# Designing a minibinder for a Rieske domain protein

The target is a Rieske domain-containing protein from Actinomycetota, and the sequence here may be just one domain of it. The binder is a 67-residue miniprotein.

Target sequence: MIEVGSLDDFPPRTVTVVPAAGVEVGIVRWDGDDVYALRNVCPHALGPVCAGRLGPKIVAPRGDPMGLDVDESCPVIACAWHGWEFDVRTGQAVWPDGRMRVKTYPARVVRGRVVVALDRTDVDPGPAVEP

Starting binder: GNYDYYPLLRSGEAKLIAKKKKDGSIRAIVYVIDPDTGKEEIEEFPLPKKSLKILKDRGLINEIIEQ

Computed backbone of the complex, before any changes:
Amino acid sequence: MIEVGSLDDFPPRTVTVVPAAGVEVGIVRWDGDDVYALRNVCPHALGPVCAGRLGPKIVAPRGDPMGLDVDESCPVIACAWHGWEFDVRTGQAVWPDGRMRVKTYPARVVRGRVVVALDRTDVDPGPAVEP
Amino acid sequence: GNYDYYPLLRSGEAKLIAKKKKDGSIRAIVYVIDPDTGKEEIEEFPLPKKSLKILKDRGLINEIIEQ
Repeated sequence: MIEVGSLDDFPPRTVTVVPAAGVEVGIVRWDGDDVYALRNVCPHALGPVCAGRLGPKIVAPRGDPMGLDVDESCPVIACAWHGWEFDVRTGQAVWPDGRMRVKTYPARVVRGRVVVALDRTDVDPGPAVEP
Repeated sequence: GNYDYYPLLRSGEAKLIAKKKKDGSIRAIVYVIDPDTGKEEIEEFPLPKKSLKILKDRGLINEIIEQ
């Protein structure tokens, strides 16, 4: 795992783009020690998805065109280019369709430091599953 | 009909102006560009204060007008 900074370098409810291992990674800090890592490439048009807006998933009930709510348990980043929204935890698109995915990386806080597990370019998909 | 304009606001295919009335009520005026004709279609709805805050926090309000 690669250390990308102190937790204090990442304000709550923000995304901060950092260079890591030759790629740009967006570090999302939600609440407390909730951190996530996304590659800064939108799968739709290759735009910088992490330059977009971070917020809770917006819930829009049918039949009420302006009746909005939020799901605070679901952090979402909305790409500024075409408005595609992605679940930050999984990278999966939540709008307009659910088949595209932003690349995500495991991230956690260890003794106040943010660490990220980046993929290798020649990745062995993992050691063989032990029998 | 009943539409969910939230996706269109996120894509920029719709624009929203919030009009605050003197009585404290808020109206959403939503402009949508028909992709086939290029014409603006305009819809107006009551805008709950909770929804205004959500849209404002996400940067999806183009303008707020006070009367």

The site on the target is a loop running from A60 to L68, together with nearby strand residues, including I58, D69, V70 and E85, and W95 on another loop. It offers a mix of hydrophobic side chains, acids and exposed backbone, which the binder meets with two helices and a sheet.

The structures here are computed rather than measured, so read every effect on binding as a prediction. Mutations are always in the binder, and each mutant is compared with the baseline, the best design up to that point.

## 1. Y6→K, P7→I and K50→N

Problem: In the binder's first helix, Y6 lies against target I58 and hydrogen-bonds to E85, while P7 touches target W95. In its second helix, K50 forms a salt bridge with target D69. What is the expected outcome of Y6→K, P7→I and K50→N?

Solution: Probably much weaker binding. The mutant finds no reliable position on the target. Losing an aromatic ring and a charge pair may loosen both helices, though no single mutation can be blamed.

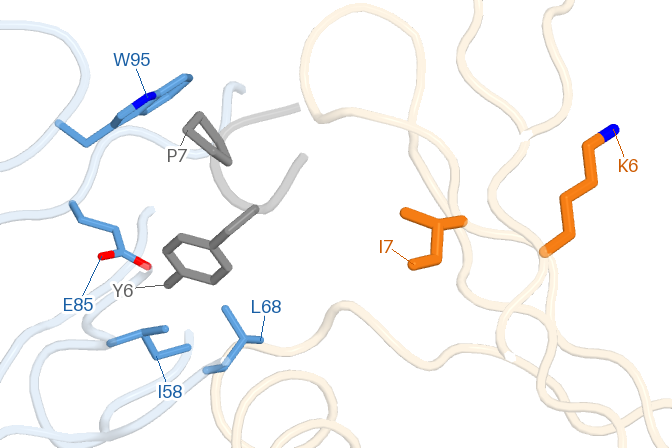
Y6→K and P7→I laid onto the baseline pose near target I58, L68, E85 and W95, with old side chains gray, new ones orange and target residues blue. The close-ups each come from a single predicted structure, whose polar contacts are dashed; the text counts only contacts that most of the models share.

## 2. F45→Y

Problem: F45, on the binder's third strand, rests against target P65 and M66. Should we keep F45→Y, cut it, or be indifferent?

Solution: Indifferent; predicted binding is flat, and F45 stays. Tyrosine covers the same residues, while binder P7 slips off target W95. The ring seems to do the work, with or without a hydroxyl.

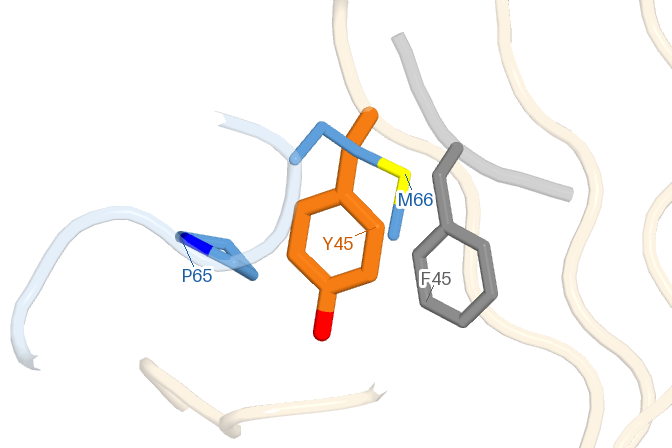
F45→Y beside target P65 and M66.

## 3. K50→A

Problem: Binder K50 leans on target D69 and pairs with its charge. Would K50→A compromise the binder's hold?

Solution: Yes, the predicted hold weakens, so the lysine stays. The mutant has no dependable pose. Alanine is short and neutral, which suggests that lysine's reach and charge help secure the second helix.

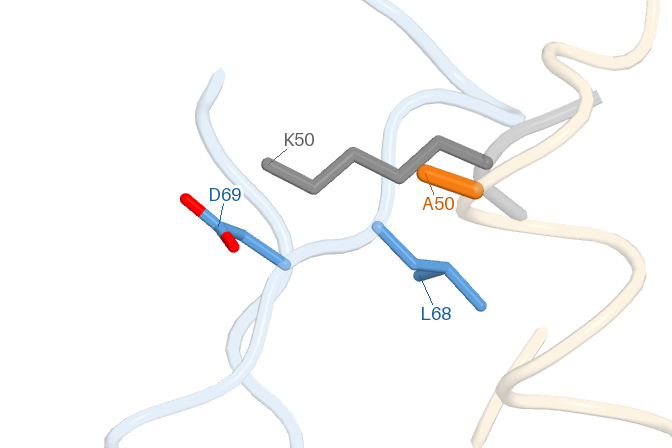
K50→A near target L68 and D69.

## 4. R10→T, L16→R and R58→A

Problem: Binder R10 touches target G83 and W95, and L16, on the first strand, touches target M66. Binder R58, in the second helix, contacts target R53, P56 and I58. Both arginines form salt bridges with target E85. Do R10→T, L16→R and R58→A make a stronger or weaker binder?

Solution: Neither; predicted binding is comparable, and the baseline stands. T10 keeps only target W95, R16 has no lasting partner, and A58 retains just a backbone hydrogen bond to target R53. The binder shifts, however: its D4 pairs with target R62, and its Y5 reaches target K57 and E85. These gains may offset the losses.

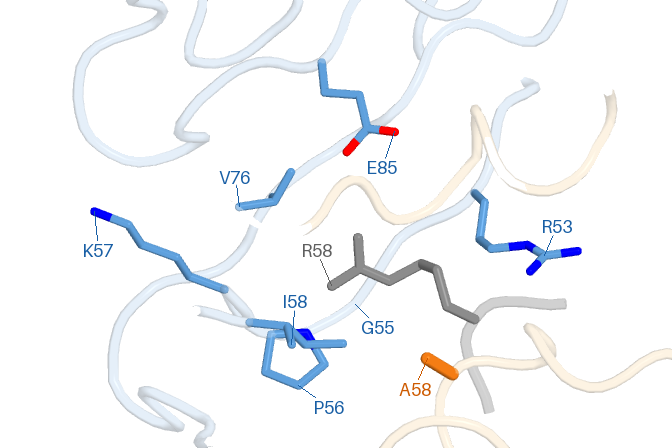
R58→A among target R53, P56, I58, E85 and their neighbors.

## 5. R10→Q and A28→E

Problem: Binder R10 spans target G83, E85 and W95, and A28, on the second strand, sits against target M66. What should we expect from R10→Q and A28→E?

Solution: Probably diminished binding, with no convincing pose, so neither is kept. Glutamine gives up the salt bridge to E85, but mutant 4 tolerates that loss. A charged glutamate crowding the hydrophobic M66 is therefore a plausible cause, though it is not tested alone.

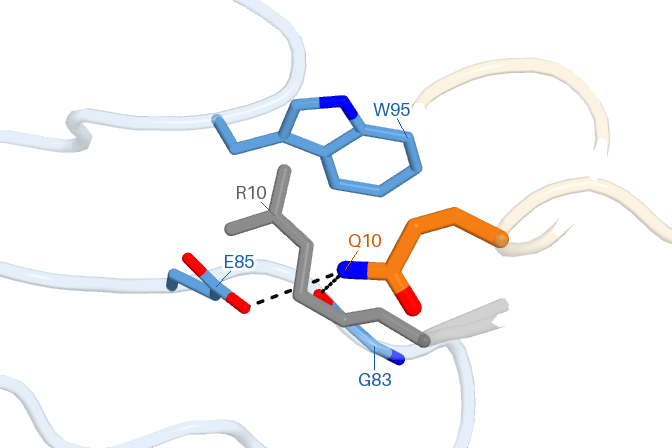
R10→Q near target G83, E85 and W95.

## 6. S51→A, L55→N and R58→N

Problem: Along the binder's second helix, S51 hydrogen-bonds to the backbone of target M66 and L68, L55 covers target L68, and R58 reaches target R53, P56, I58 and E85. What is your call on S51→A, L55→N and R58→N?

Solution: Cut; predicted binding falls sharply and the placement becomes uncertain. Alanine lacks serine's hydroxyl, and asparagine is a polar neighbor for L68. Either could matter, as could the change at position 58.

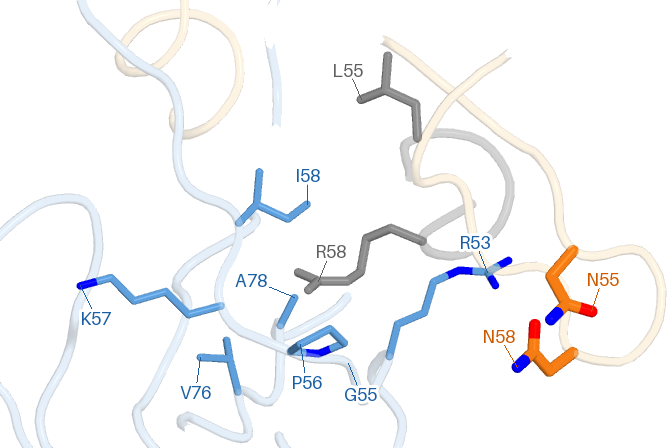
R58→N and L55→N laid onto the baseline pose near target R53, P56, K57 and I58.

## 7. P46→V

Problem: P46, on the binder's third strand, only grazes target M66. Is P46→V likely to loosen the hold?

Solution: Unlikely; the hold probably stays the same, and P46 remains. Valine is just as peripheral, which probably explains the lack of effect. Elsewhere, binder Y6 picks up target A60, and binder R58 loses its bond to target R53.

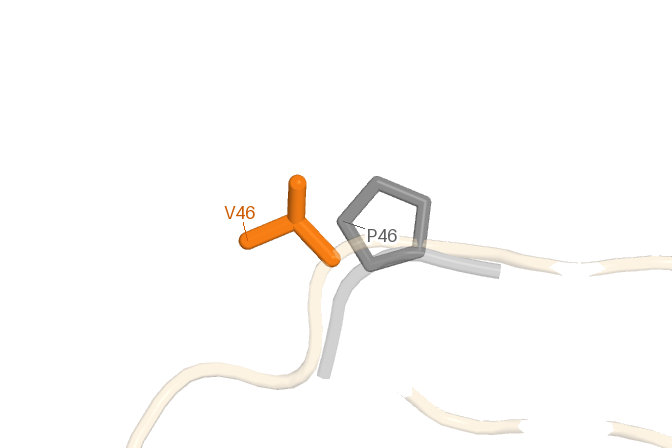
P46→V, with no target residue close enough to draw.

## 8. P7→L, R10→Y and S11→V

Problem: In the binder's first helix, P7 touches target W95, R10 contacts target G83, E85 and W95, and S11 brushes target H82 and W95. Would P7→L, R10→Y and S11→V give a stronger or weaker binder?

Solution: Neither, by prediction, so the baseline is unchanged. Y10 and V11 settle on W95, but L7 finds no steady partner. The pose moves, taking binder L16 off target M66 and ending K50's packing against target D69. Hydrophobic contact at W95 seems to make up for what is lost, and no more.

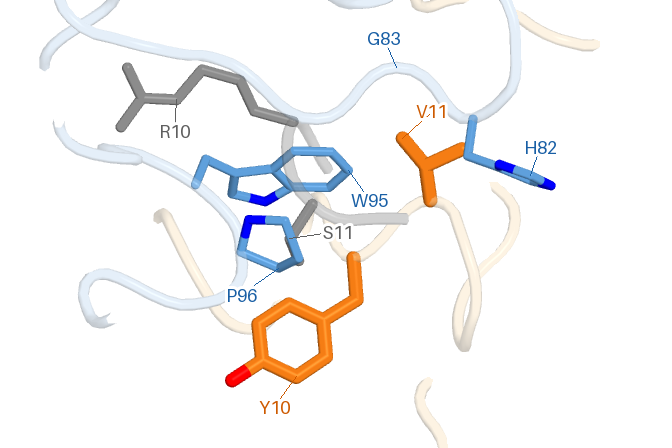
R10→Y and S11→V near target H82, G83, W95 and P96, with the old binder laid onto the new pose.

## 9. D4→N and Y5→V

Problem: D4, in the loop before the binder's first helix, has no stable target contact. Y5, in the helix, rests on target P65. What is the expected outcome of D4→N and Y5→V?

Solution: Probably much improved binding, and this mutant becomes the baseline. N4 nestles against target A60 and hydrogen-bonds to the backbone of target P61, D64 and G67. V5 touches target M66 and bonds backbone to backbone with P65. Binder Y3 joins in at target G63 and P65, and Y6 reaches target A60. Binder P7, P48 and R58 give up contacts with target W95, M66 and R53, respectively.

Asparagine's amide can donate hydrogen bonds to backbone carbonyls, which aspartate's carboxylate cannot, and the smaller valine may let the loop come closer. The credit belongs to the pair.

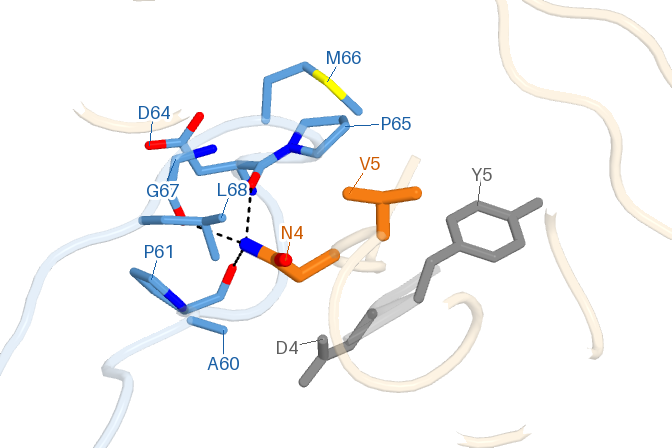
D4→N and Y5→V against the target loop, including A60, P61, D64, P65, M66 and G67.

## 10. Y6→G

Problem: Binder Y6 now lies against target I58, A60 and L68 and hydrogen-bonds to E85. Keep Y6→G, cut it, or shrug?

Solution: Cut; predicted binding is far worse, and no pose is trustworthy. Glycine probably leaves the hydrophobic patch uncovered, and its flexibility may also unsettle the helix.

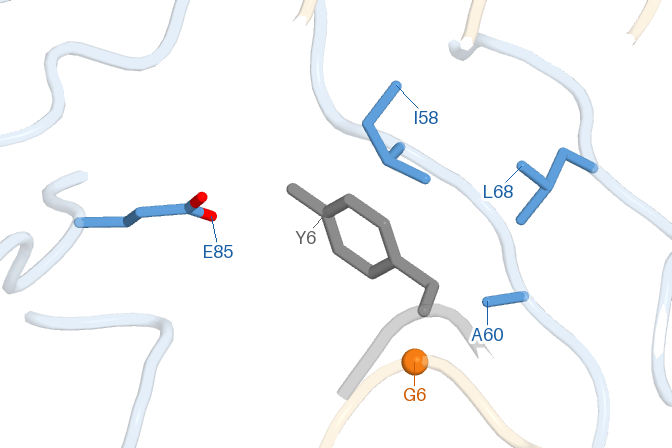
Y6→G laid onto the baseline pose near target I58, A60, L68 and E85.

## 11. R10→K

Problem: Binder R10 hydrogen-bonds to the backbone of target G83, forms a salt bridge with E85 and leans on W95. Would R10→K compromise the hold?

Solution: Unlikely; the hold probably tightens, and K10 enters the baseline. Lysine makes the same contacts, so they do not explain the gain. Its slimmer tip may simply fit better.

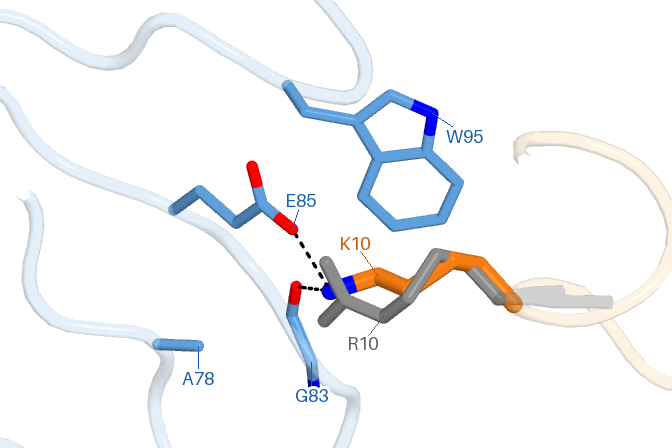
R10→K near target A78, G83, E85 and W95.

## 12. R58→M

Problem: In this baseline, binder R58 touches target R53 and I58 and hydrogen-bonds to the backbone of P56. Does R58→M strengthen or weaken the binder?

Solution: Neither; the prediction is about the same, and R58 stays. Methionine touches only target R53, while binder I54 takes up contact with target I58. Arginine's charge and hydrogen bond appear dispensable here.

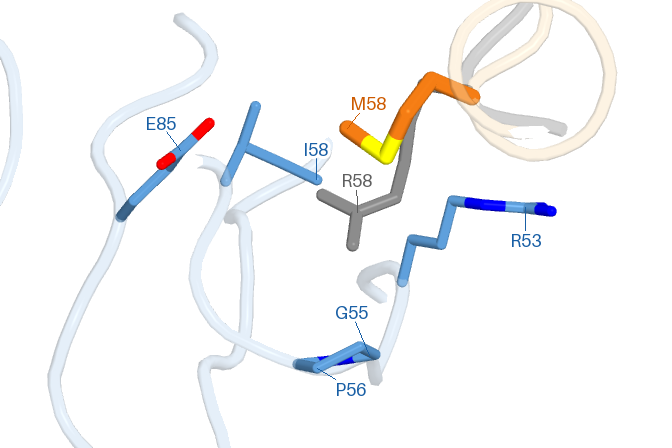
R58→M near target R53, G55, P56, I58 and E85.

## 13. N4→V, S51→Y and I54→H

Problem: Binder N4 and S51 both hydrogen-bond to the backbone of the target loop. Binder I54, in the second helix, covers target L68, D69 and V70. How are N4→V, S51→Y and I54→H expected to affect binding?

Solution: It probably drops steeply, so all are discarded. The mutant has no clear docking position. Valine cannot replace the amide's bonds, tyrosine may be too bulky for serine's spot, and histidine is more polar than isoleucine. Their shares of the loss are unknown.

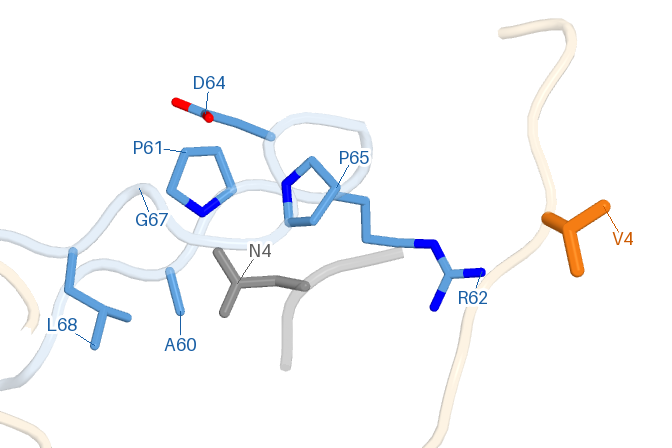
N4→V laid onto the baseline pose near target A60, P61, D64 and G67.

## 14. K50→I and S51→I

Problem: Binder K50 pairs with target D69, and S51 bonds to the backbone of target M66 and L68. Are K50→I and S51→I worth keeping?

Solution: Cut them; predicted binding worsens greatly. I50 loses touch with the target, while I51 presses on target L68, D69 and V70. The binder shifts, bringing V5 and F45 onto target L68 and E43 onto target M66, but pulling Y3 off target G63, D64 and P65. The added packing apparently cannot replace the polar contacts.

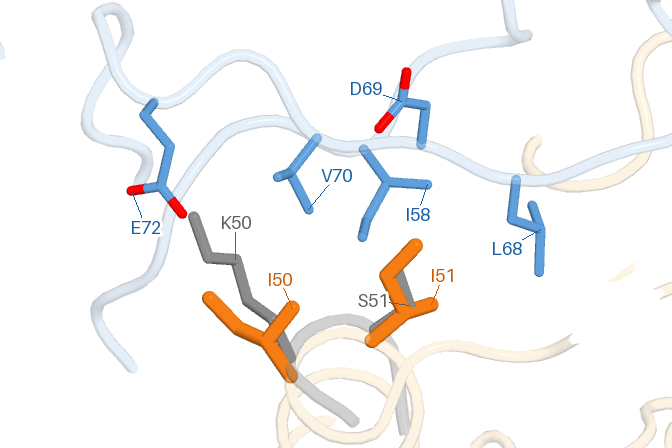
S51→I and K50→I near target L68, D69 and V70, with the old binder laid onto the new pose.

## 15. Y6→S

Problem: Binder Y6 sets its ring against target I58, A60 and L68 and its hydroxyl on E85. Would Y6→S put the hold at risk?

Solution: Yes, the predicted hold is far weaker, with no settled pose, so Y6 stays. Serine has a hydroxyl too, but is probably too short to reach E85 or cover the patch.

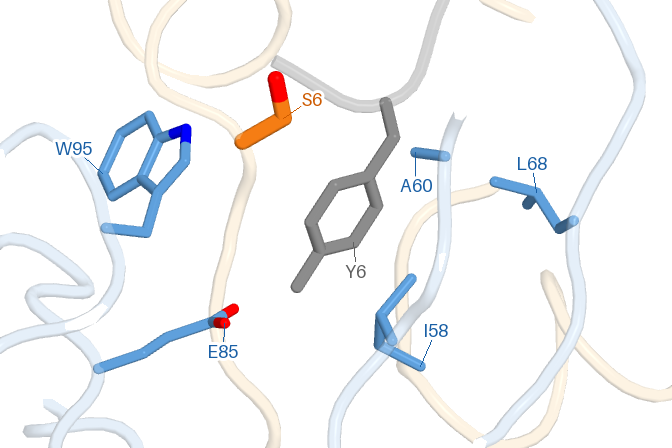
Y6→S laid onto the baseline pose near target I58, A60, L68, E85 and W95.

## 16. Y3→F

Problem: Y3, in the binder's opening loop, rests on target P65 and bonds backbone to backbone with G63 and D64. Would you call the result of Y3→F stronger or weaker?

Solution: Much weaker, as modeled, and the baseline stands. The pose shifts and F3 lands on target M66. Binder N2, V5 and E43 gain contacts with the loop, but N4 loses target A60 and its bonds to P61 and D64. That loss may account for the drop, although the contacts do not show why removing a hydroxyl triggers it.

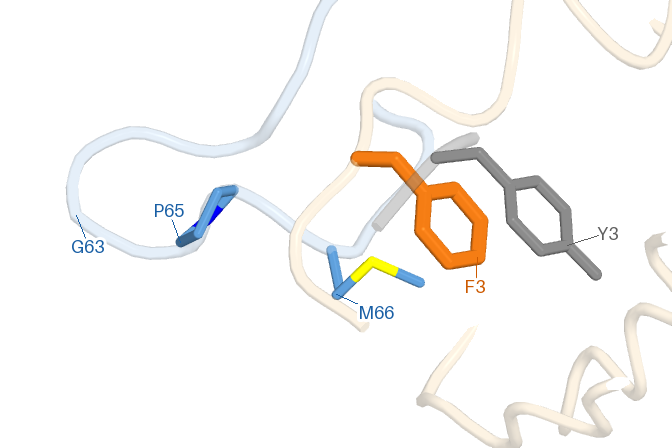
Y3→F near target G63, P65 and M66.

## 17. Y3→F, F45→Y and R58→T

Problem: Binder Y3 contacts target G63, D64 and P65, F45 covers target P65 and M66, and R58 meets target R53, P56 and I58. What is the expected outcome of combining Y3→F, F45→Y and R58→T?

Solution: Probably improved binding, and all three join the baseline. F3 stays on target P65 and keeps the backbone bond to G63, Y45 covers target P65 and M66, and T58 touches target I58. Binder V30 gains target M66, and binder I54 gains target I58.

Closer hydrophobic packing may be the reason. Alone, Y3→F is predicted to hurt, and F45→Y is neutral in the starting design, so the effect of a mutation seems to depend on its company. R58→T is never tested separately.

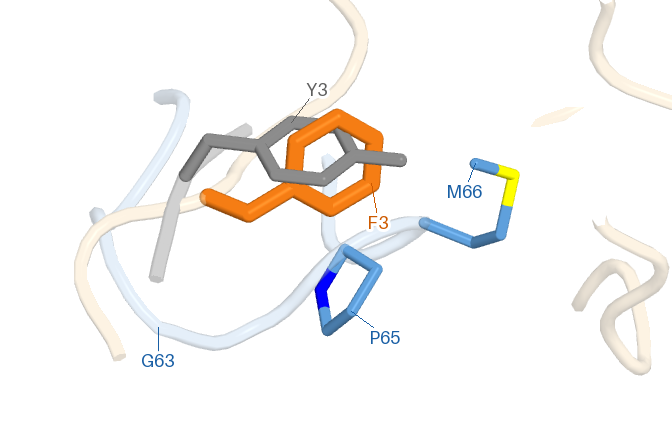
Y3→F beside target G63, P65 and M66.

## 18. N2→P, A18→V and I33→L

Problem: N2, in the binder's opening loop, skims target R62 and G63. Binder A18 and I33, on the first and second strands, have no regular target contact. What is your call on N2→P, A18→V and I33→L?

Solution: Indifferent; predicted binding is level, and none is adopted. The new residues all stay clear of the target, which may be why. Binder V5 gains packing on target P65, while binder Y6 loses its bond to target E85, and V30 and T58 come off target M66 and I58.

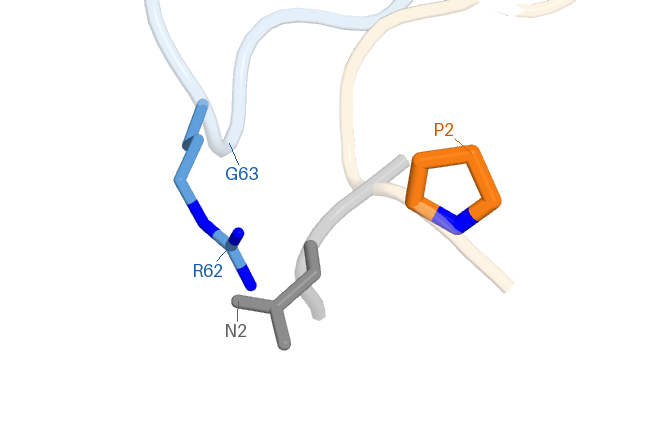
N2→P near target R62 and G63.

## 19. Y6→M

Problem: Binder Y6 covers target I58, A60 and L68 and hydrogen-bonds to E85. Would Y6→M compromise the hold?

Solution: Yes, probably severely, so tyrosine stays. Methionine reaches the same hydrophobic residues but makes no bond to E85, and binder K10 loses its bond to target G83. Since mutant 18 loses the E85 bond without a predicted penalty, the rigid, flat ring may matter as well as the hydroxyl.

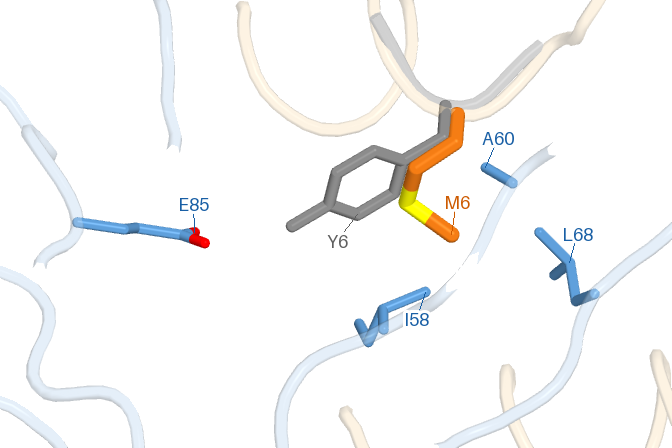
Y6→M near target I58, A60, L68 and E85.

## The final design

The best design is mutant 17, which carries Y3→F, D4→N, Y5→V, R10→K, F45→Y and R58→T. It has a confidently modeled interface and is predicted to bind far better than the starting design.

Final binder: GNFNVYPLLKSGEAKLIAKKKKDGSIRAIVYVIDPDTGKEEIEEYPLPKKSLKILKDTGLINEIIEQ

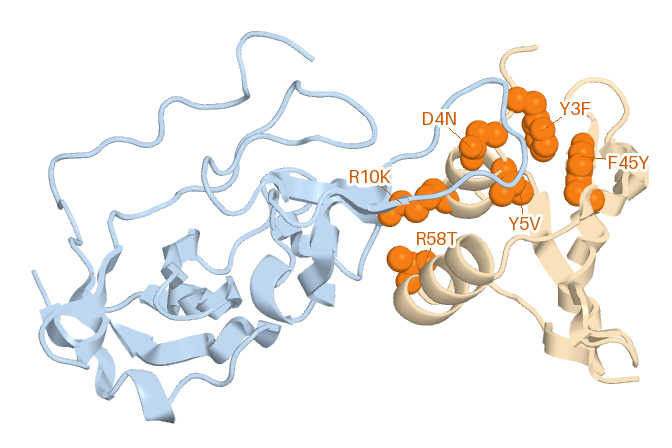
The final complex, with the target pale blue, the binder pale orange and side chains that differ from the start shown as orange spheres.

## What this target wants

The predictions favor a binder that grips the backbone of the target's A60 to L68 loop. Asparagine at binder position 4 and serine at 51 supply side-chain hydrogen bonds, while F3 and V5 bond through their own backbones. Asparagine at 4 paired with a compact valine at 5 gives the largest predicted gain.

Around those bonds, the models favor hydrophobic cover. Binder F3 and Y45 lie on target P65, and V5, L16, A28, V30, Y45 and L47 surround target M66. Binder I54 and L55 cover target L68, and I54 and T58 meet target I58. Position 6 calls for tyrosine, whose ring fits against target I58, A60 and L68 while its hydroxyl reaches E85. Lysines at binder positions 10 and 50 suit target E85 and D69, although positions 10 and 58 both tolerate some variety.

The predictions argue against glycine, serine or methionine at binder position 6, removing the lysine at 50, and making Y3→F by itself. With less certainty, because these changes come in groups, they also disfavor replacing N4 or S51, putting an acid at 28, and placing polar residues at 54 or 55.